User: The target is a type II toxin-antitoxin system VapC family toxin from unclassified Adlercreutzia.

Target sequence: MKVLLDTNVLVDLWSDTDDFEYSYRAFDVATYLGFDVCMTALSAQTFVYLLPARKVVSRKETMRIFEKLLDYITVLDVTESDCRTACRNCSGDFEDDLNAWSAYRNGVDIIITRDKADFAKSPVAVMTPQTFVGLYQPTCLEYEMVPF

Starting binder: GKRRIKKAMLRIAEDGDEQDLTLRVLIRDDDGDNELILIDIRIKRLMSRERARRVARQAAEAVARGEEIEFDDDLGDVEVEVERL

Predicted structure:
Amino acid sequence: MKVLLDTNVLVDLWSDTDDFEYSYRAFDVATYLGFDVCMTALSAQTFVYLLPARKVVSRKETMRIFEKLLDYITVLDVTESDCRTACRNCSGDFEDDLNAWSAYRNGVDIIITRDKADFAKSPVAVMTPQTFVGLYQPTCLEYEMVPF
Amino acid sequence: GKRRIKKAMLRIAEDGDEQDLTLRVLIRDDDGDNELILIDIRIKRLMSRERARRVARQAAEAVARGEEIEFDDDLGDVEVEVERL
Repeated sequence: MKVLLDTNVLVDLWSDTDDFEYSYRAFDVATYLGFDVCMTALSAQTFVYLLPARKVVSRKETMRIFEKLLDYITVLDVTESDCRTACRNCSGDFEDDLNAWSAYRNGVDIIITRDKADFAKSPVAVMTPQTFVGLYQPTCLEYEMVPF
Repeated sequence: GKRRIKKAMLRIAEDGDEQDLTLRVLIRDDDGDNELILIDIRIKRLMSRERARRVARQAAEAVARGEEIEFDDDLGDVEVEVERL
């Protein structure tokens, strides 16, 4: 099964925000089940931009993190045909449309995003991290945020 | 500097008579970089949720201090792996 993590879900993994918990659980469940966890090449560019821009880490640390992330995540190509298809089927957010149509062509089964409205015209099934965890978390796994 | 734990998530996976505890610890360093640390702890016995939380807290705190992970309790055979993402 191929699952694509929206850029913000990936950034959440390094972010001290309330979104950390379910974004990490979605990533961890997908990995535990042996799913092919993906991002597009377009999302890779956005991820590398967002980490330093949001002061999550320095530019130097961003490169180290991205290199490590490549050990866990497949990067999907983005082509001229994806651009043409996204343009013809534009929802008003070309970046999200391009990611969704690139995901479709690459055989992605699920897009995981915190904001389903941004993917309203997606040809691929879309769900939040919380919904994904609810559907796929194995009963042998239990998660808990530990206070400090 | 002092590194500070910002978030920590414990995953407990049971497989027969063994438990795998996996911690994902978000640490903020003195340079303002966030670090995501993975700590995998394999224990050859089942334990209570309360004891698992204590083990998790000890492991996370040791890593944040840059110290070797040691546990107050006798856990028997334990394997610990640490990785920075």

All structures and binding effects here are computed predictions, not measurements.

In the first step, is the Ile12Leu variant predicted to bind more tightly than the starting design?

Advisor: No, about as tightly, so the edit is not kept. Binder Ile12, in the first strand, forms a backbone hydrogen bond with target Glu142, and leucine does the same. Because that bond uses main-chain atoms, the side chain's shape probably matters little.

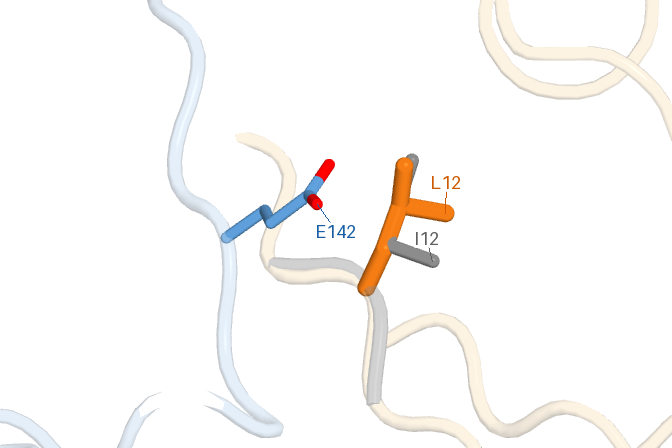
Ile12Leu beside target Glu142, with the old side chain gray, the new one orange and target residues blue. The close-ups each come from a single predicted structure, whose polar contacts are dashed; only those that persist from model to model count as bonds in the text.

User: Identify the predicted impact of Arg28Gln on binding strength.

Advisor: Predicted strength is essentially unaffected, and Arg28 stays. This residue in the binder's second strand only grazes target Lys55 and Val56, and glutamine makes no lasting contact. There seems to be little here to lose.

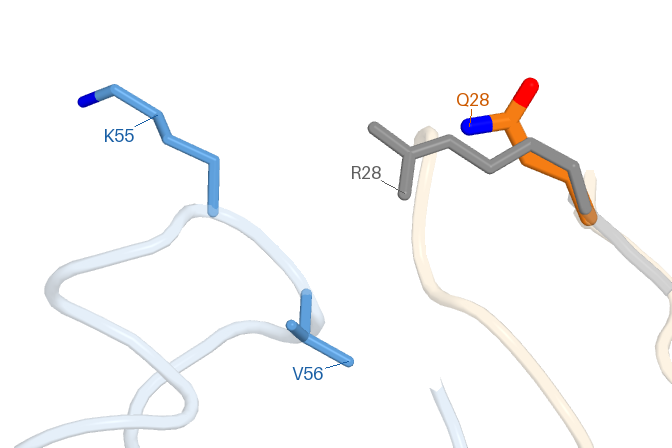
Arg28Gln with target Lys55 and Val56.

User: What does Arg57Asn do to the modelled affinity?

Advisor: Nothing meaningful; modelled affinity holds steady and the edit is dropped. From the binder's helix, Arg57 hydrogen-bonds to the backbone of target Pro147 and rests against Phe148. The shorter asparagine only brushes that stretch, which suggests arginine's contacts are dispensable.

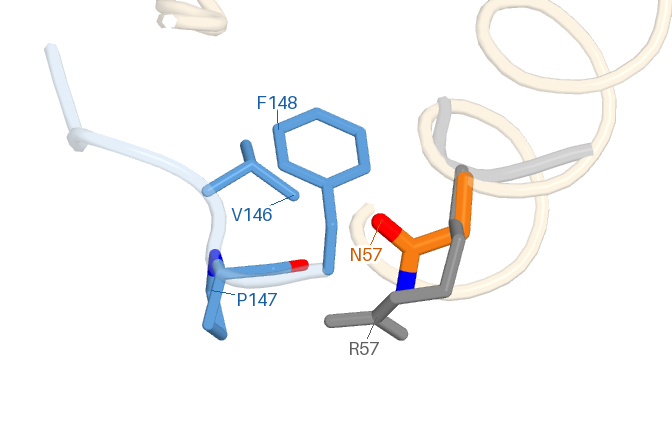
Arg57Asn with target Val146, Pro147 and Phe148.

User: If the binder carried Lys6Glu, would its predicted binding get stronger?

Advisor: No, it is predicted to weaken sharply, so Lys6 stays. This first-strand lysine lies against target Asp16, and glutamate puts a negative charge beside that acid. The neighborhood also rearranges: binder Lys7 trades its salt bridge with target Asp16 for one with Asp18, binder Arg28 pairs with Asp16, and binder Leu26 loses target Phe20. Repulsion plausibly unsettles the fit along this loop.

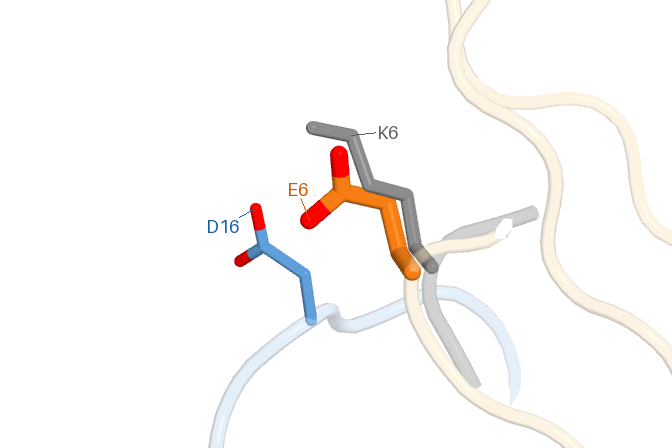
Lys6Glu with target Asp16.

User: Does Arg11Lys cost us anything in predicted binding?

Advisor: No cost; predicted binding holds, though without a gain the edit is not kept. Arg11, in the binder's first strand, forms a salt bridge with target Asp28 and leans on Leu141 and Tyr143. Lysine preserves the bridge and the Tyr143 contact, so it appears to be an adequate substitute.

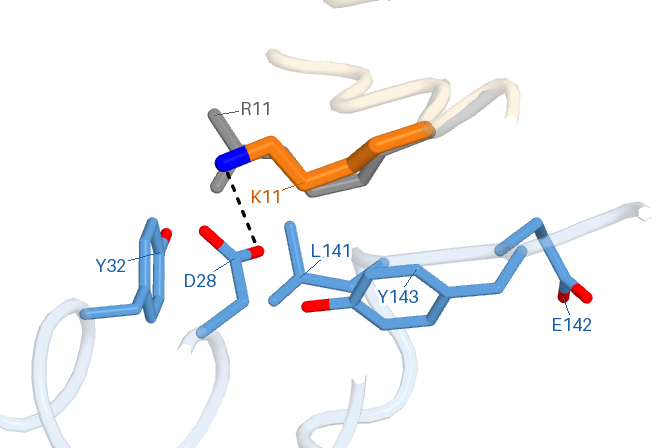
Arg11Lys with target Asp28, Leu141 and Tyr143.

User: Is Asp33Ile expected to hurt binding?

Advisor: No, expected binding is essentially unchanged, and Asp33 stays. In the binder's third strand, it touches target Val57 and hydrogen-bonds to the Ser58 backbone, but sits close to the similarly charged Glu61. Isoleucine keeps only the Val57 contact. Losing a hydrogen bond and relieving a repulsion may roughly cancel.

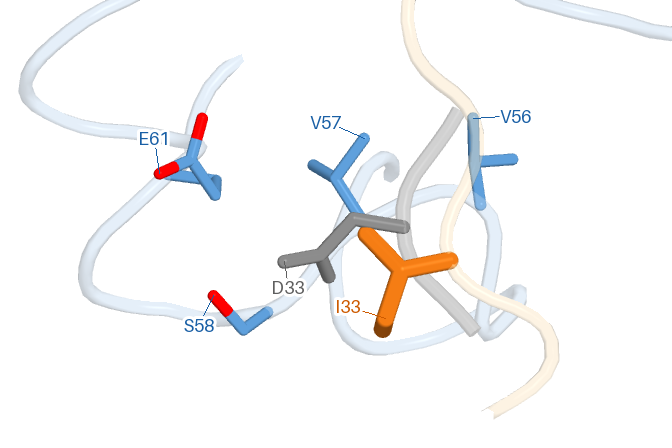
Asp33Ile with target Val57, Ser58 and Glu61.

User: Does the Arg11Met variant bind more tightly in the predictions than the best design so far?

Advisor: No, it is predicted to bind about as tightly, so the starting design remains the best design so far. Methionine gives up the salt bridge to target Asp28 but still lies against Leu141 and Tyr143. Arginine, lysine and methionine all reach Tyr143, suggesting that a long side chain suffices here, charged or not.

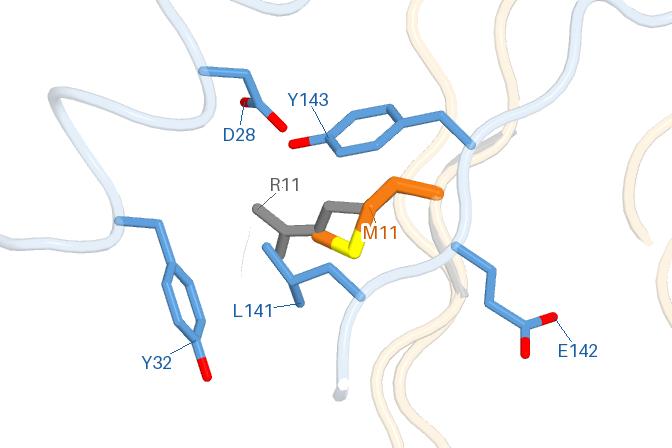
Arg11Met with target Asp28, Leu141 and Tyr143.

User: What is the computed impact of Leu36Pro on binding strength?

Advisor: Computed strength decreases, and Leu36 is retained. From the binder's third strand, leucine nestles against target Leu13, Trp14 and Phe20. Proline leaves that hydrophobic patch and touches Val57 in a shifted pose, while binder Leu26 also loses target Phe20. Proline lacks a backbone NH and suits strands poorly, so both lost packing and strand distortion could contribute.

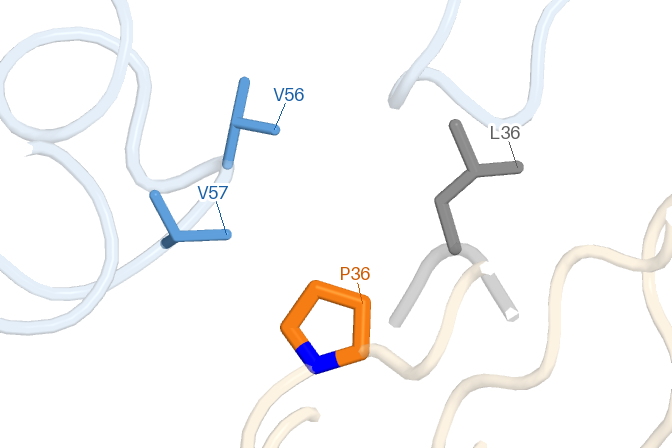
Leu36Pro with target Val56 and Val57, the old binder overlaid on the new pose.

User: What does Leu10Glu do to predicted affinity?

Advisor: It lowers predicted affinity by a large margin, so the edit is discarded. Leu10, in the binder's first strand, pairs backbone to backbone with target Glu144. Glutamate loses that hydrogen bond and brings its own negative charge near Glu144, and binder Ala8 loses contact with target Phe148. The likely explanation is that repulsion disturbs the pairing between the two chains' strands.

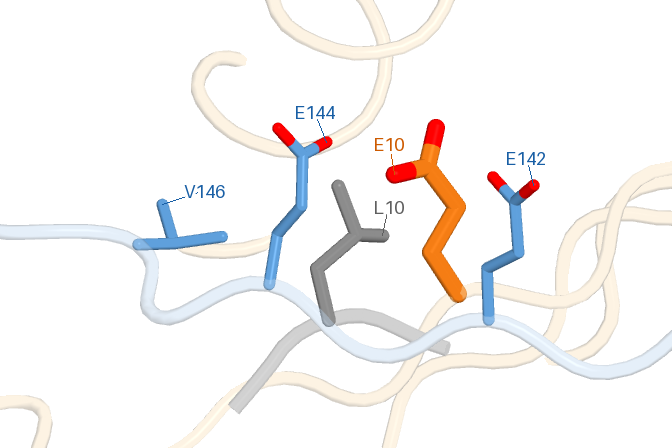
Leu10Glu with target Glu142, Glu144 and Val146.

User: With Ala8Ile, would the modelled binding get stronger?

Advisor: Yes, modelled binding gets stronger, and this becomes the best design so far. Ala8, in the binder's first strand, makes a backbone hydrogen bond with target Val146 and touches Phe148. Isoleucine keeps both and adds side-chain packing against Val146, although binder Ala60 and Glu61 no longer reach target Phe148. A larger, branched hydrophobic residue probably covers this nonpolar surface better, and it also favors strand structure.

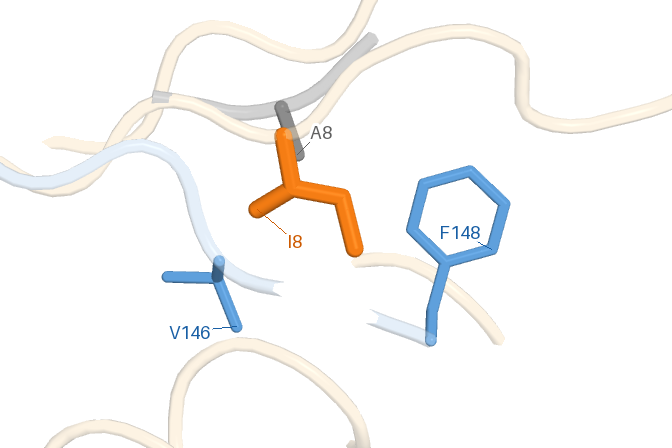
Ala8Ile with target Val146 and Phe148.

User: On that new background, does Ile5Val cost any predicted binding?

Advisor: No, predicted binding holds level, and we continue with Ala8Ile alone. Both isoleucine and valine at this first-strand position rest against target Phe148, so the extra carbon seems unnecessary. Farther along, binder Glu14 loses its backbone hydrogen bond with target Cys140 without an evident penalty.

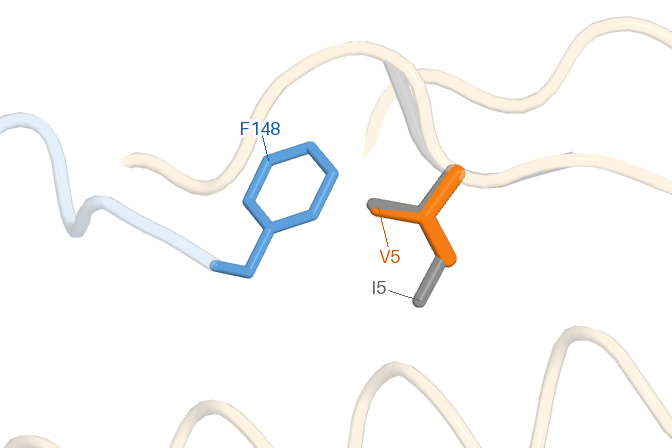
Ile5Val with target Phe148.

User: Does Ile8Gly hurt binding in the predictions?

Advisor: Yes, it hurts predicted binding, so Ile8 stays. Glycine keeps the backbone hydrogen bond with target Val146 but has no side chain to press against Val146 or Phe148. Isoleucine outdoes both alanine and glycine while all retain that bond, which points to hydrophobic packing, perhaps helped by a stiffer strand.

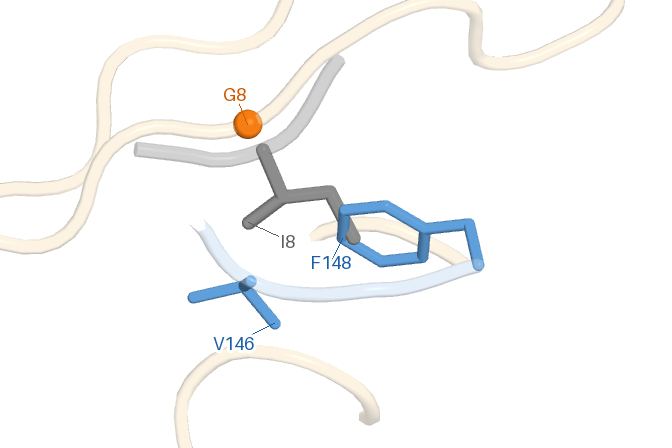
Ile8Gly with target Val146 and Phe148.

User: Is the Asn34Ile variant expected to bind more tightly than the best design so far?

Advisor: No, about as tightly, and it is not carried forward. Asn34, in the binder's third strand, hydrogen-bonds to the backbone of target Trp14 and pairs main chains with Val56. Isoleucine keeps the pairing and replaces the Trp14 bond with nonpolar contact, apparently an even trade.

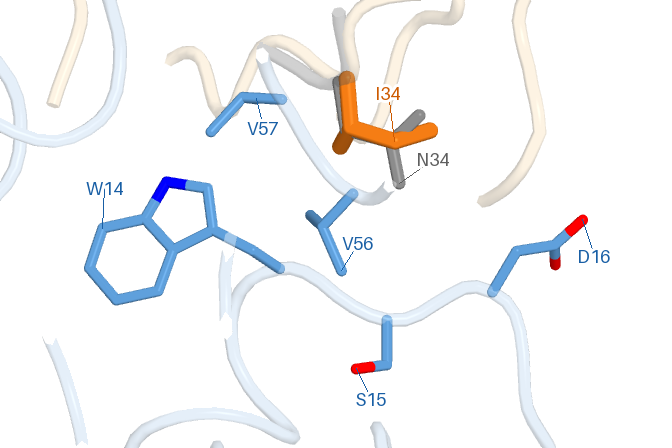
Asn34Ile with target Trp14 and Val56.

User: Identify the impact of Arg49Gly on modelled binding strength.

Advisor: Modelled strength is about the same, and Arg49 stays. It reaches from the binder's helix to form salt bridges with target Glu142 and Glu144, whereas glycine makes no lasting contact. Those bridges may be worth little because water competes for such charges, and new packing by binder Leu10 and Arg53 may compensate.

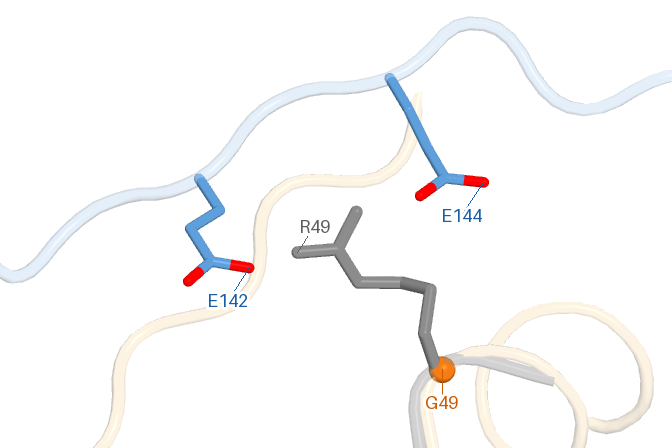
Arg49Gly with target Glu142 and Glu144.

User: What does Leu85Tyr do to the computed affinity?

Advisor: Nothing meaningful; computed affinity holds steady, so Leu85 remains. This residue ends the binder chain, lying against target Lys68 and Tyr72 while its backbone hydrogen-bonds to Trp14 and Arg64. Tyrosine keeps most of that, losing the Trp14 bond and gaining one to Tyr72. The site seems to accept either bulky side chain.

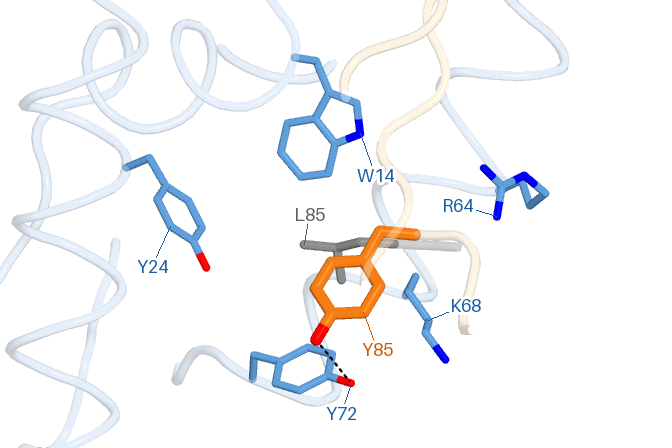
Leu85Tyr with target Trp14, Arg64, Lys68 and Tyr72.

User: If the binder carried Lys7Asp, would predicted binding strengthen?

Advisor: No, predicted binding would stay about the same, and the edit is left out. Lys7, in the first strand, forms a salt bridge with target Asp16, hydrogen-bonds to the Thr17 backbone and touches Phe20 and Met145. Aspartate keeps only the Phe20 and Met145 contacts and sits near Asp16. Binder Lys6 takes over the salt bridge, which may cushion the change. Given the Lys6Glu result, the effect of an acid near Asp16 evidently depends on its position.

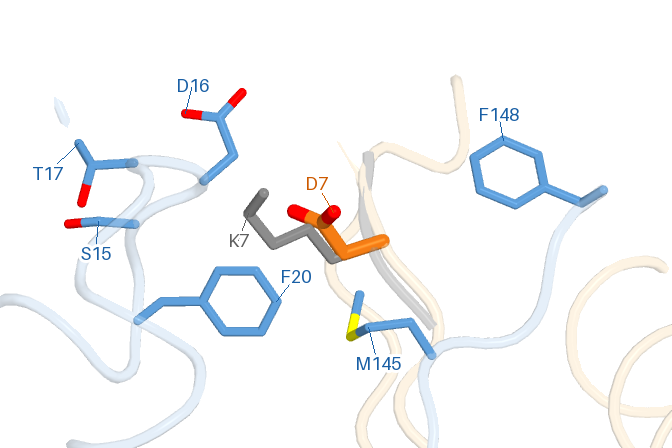
Lys7Asp with target Asp16, Thr17, Phe20 and Met145.

User: Is Ile12Val predicted to cost us any binding?

Advisor: No cost is predicted, nor any gain, so Ile12 stays. Valine preserves the backbone hydrogen bond with target Glu142, as leucine did. This position appears to contribute through its main chain, and these aliphatic side chains serve equally well.

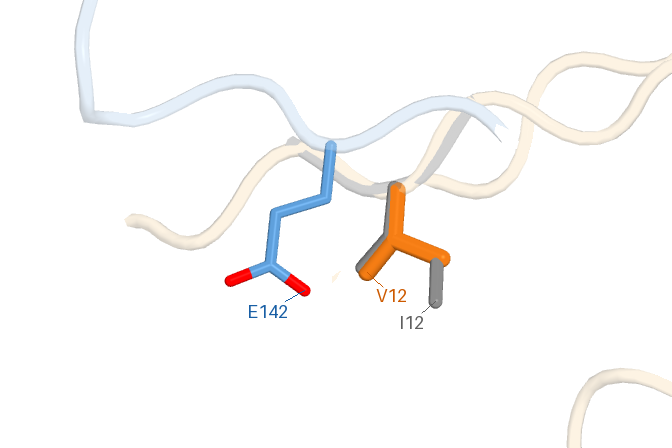
Ile12Val with target Glu142.

User: Does Arg24Ala hurt the modelled binding?

Advisor: No, it helps modelled binding, and the edit is kept. Arg24, in the binder's second strand, touches and hydrogen-bonds to target Tyr24 and forms a salt bridge with Asp28. Alanine gives up the polar interactions but still touches the ring, and binder Leu38 now reaches it too. Removing a bulky, charged side chain may allow closer hydrophobic packing around target Tyr24, while binder Arg11 still pairs with target Asp28.

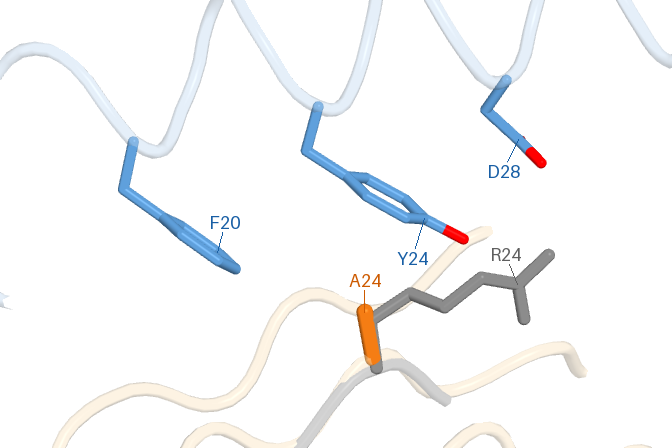
Arg24Ala with target Phe20, Tyr24 and Asp28.

User: Which design is best overall, and what does this target want from a binder?

Advisor: The best design carries Ala8Ile and Arg24Ala. It is predicted to bind far better than the starting design, with a confidently modelled interface.

Final binder: GKRRIKKIMLRIAEDGDEQDLTLAVLIRDDDGDNELILIDIRIKRLMSRERARRVARQAAEAVARGEEIEFDDDLGDVEVEVERL

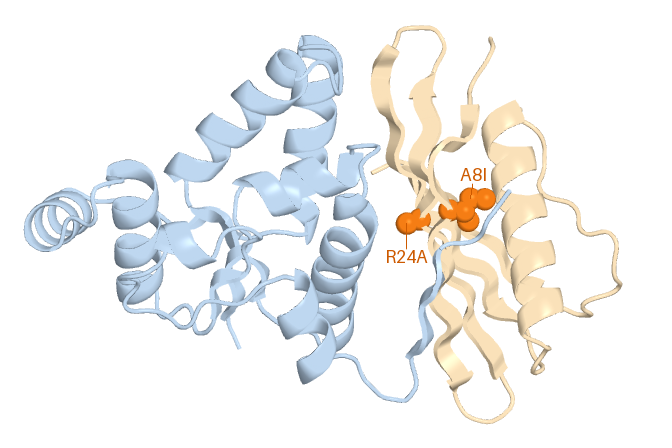
The whole final complex, with the target pale blue, the binder pale orange and the changed side chains as orange spheres.

The predictions favor a binder strand paired with the target's C-terminal stretch, through backbone hydrogen bonds from binder positions 8, 10 and 12 to target Val146, Glu144 and Glu142. Position 8 does best with a branched hydrophobic side chain covering target Val146 and Phe148. Leucine suits position 10, while position 12 accepts isoleucine, leucine or valine.

On the neighboring surface, the predictions favor nonpolar packing: binder Leu36 against target Leu13, Trp14 and Phe20, and a small alanine at position 24, which lies against target Tyr24 along with binder Leu38. Lysine suits binder position 6, beside target Asp16. The salt bridges from binder Lys7, Arg11 and Arg49 each appear dispensable when removed alone.

The changes to avoid, by these predictions, are glutamate at binder position 6 or 10, where it faces a target acid, proline at 36 and glycine at 8.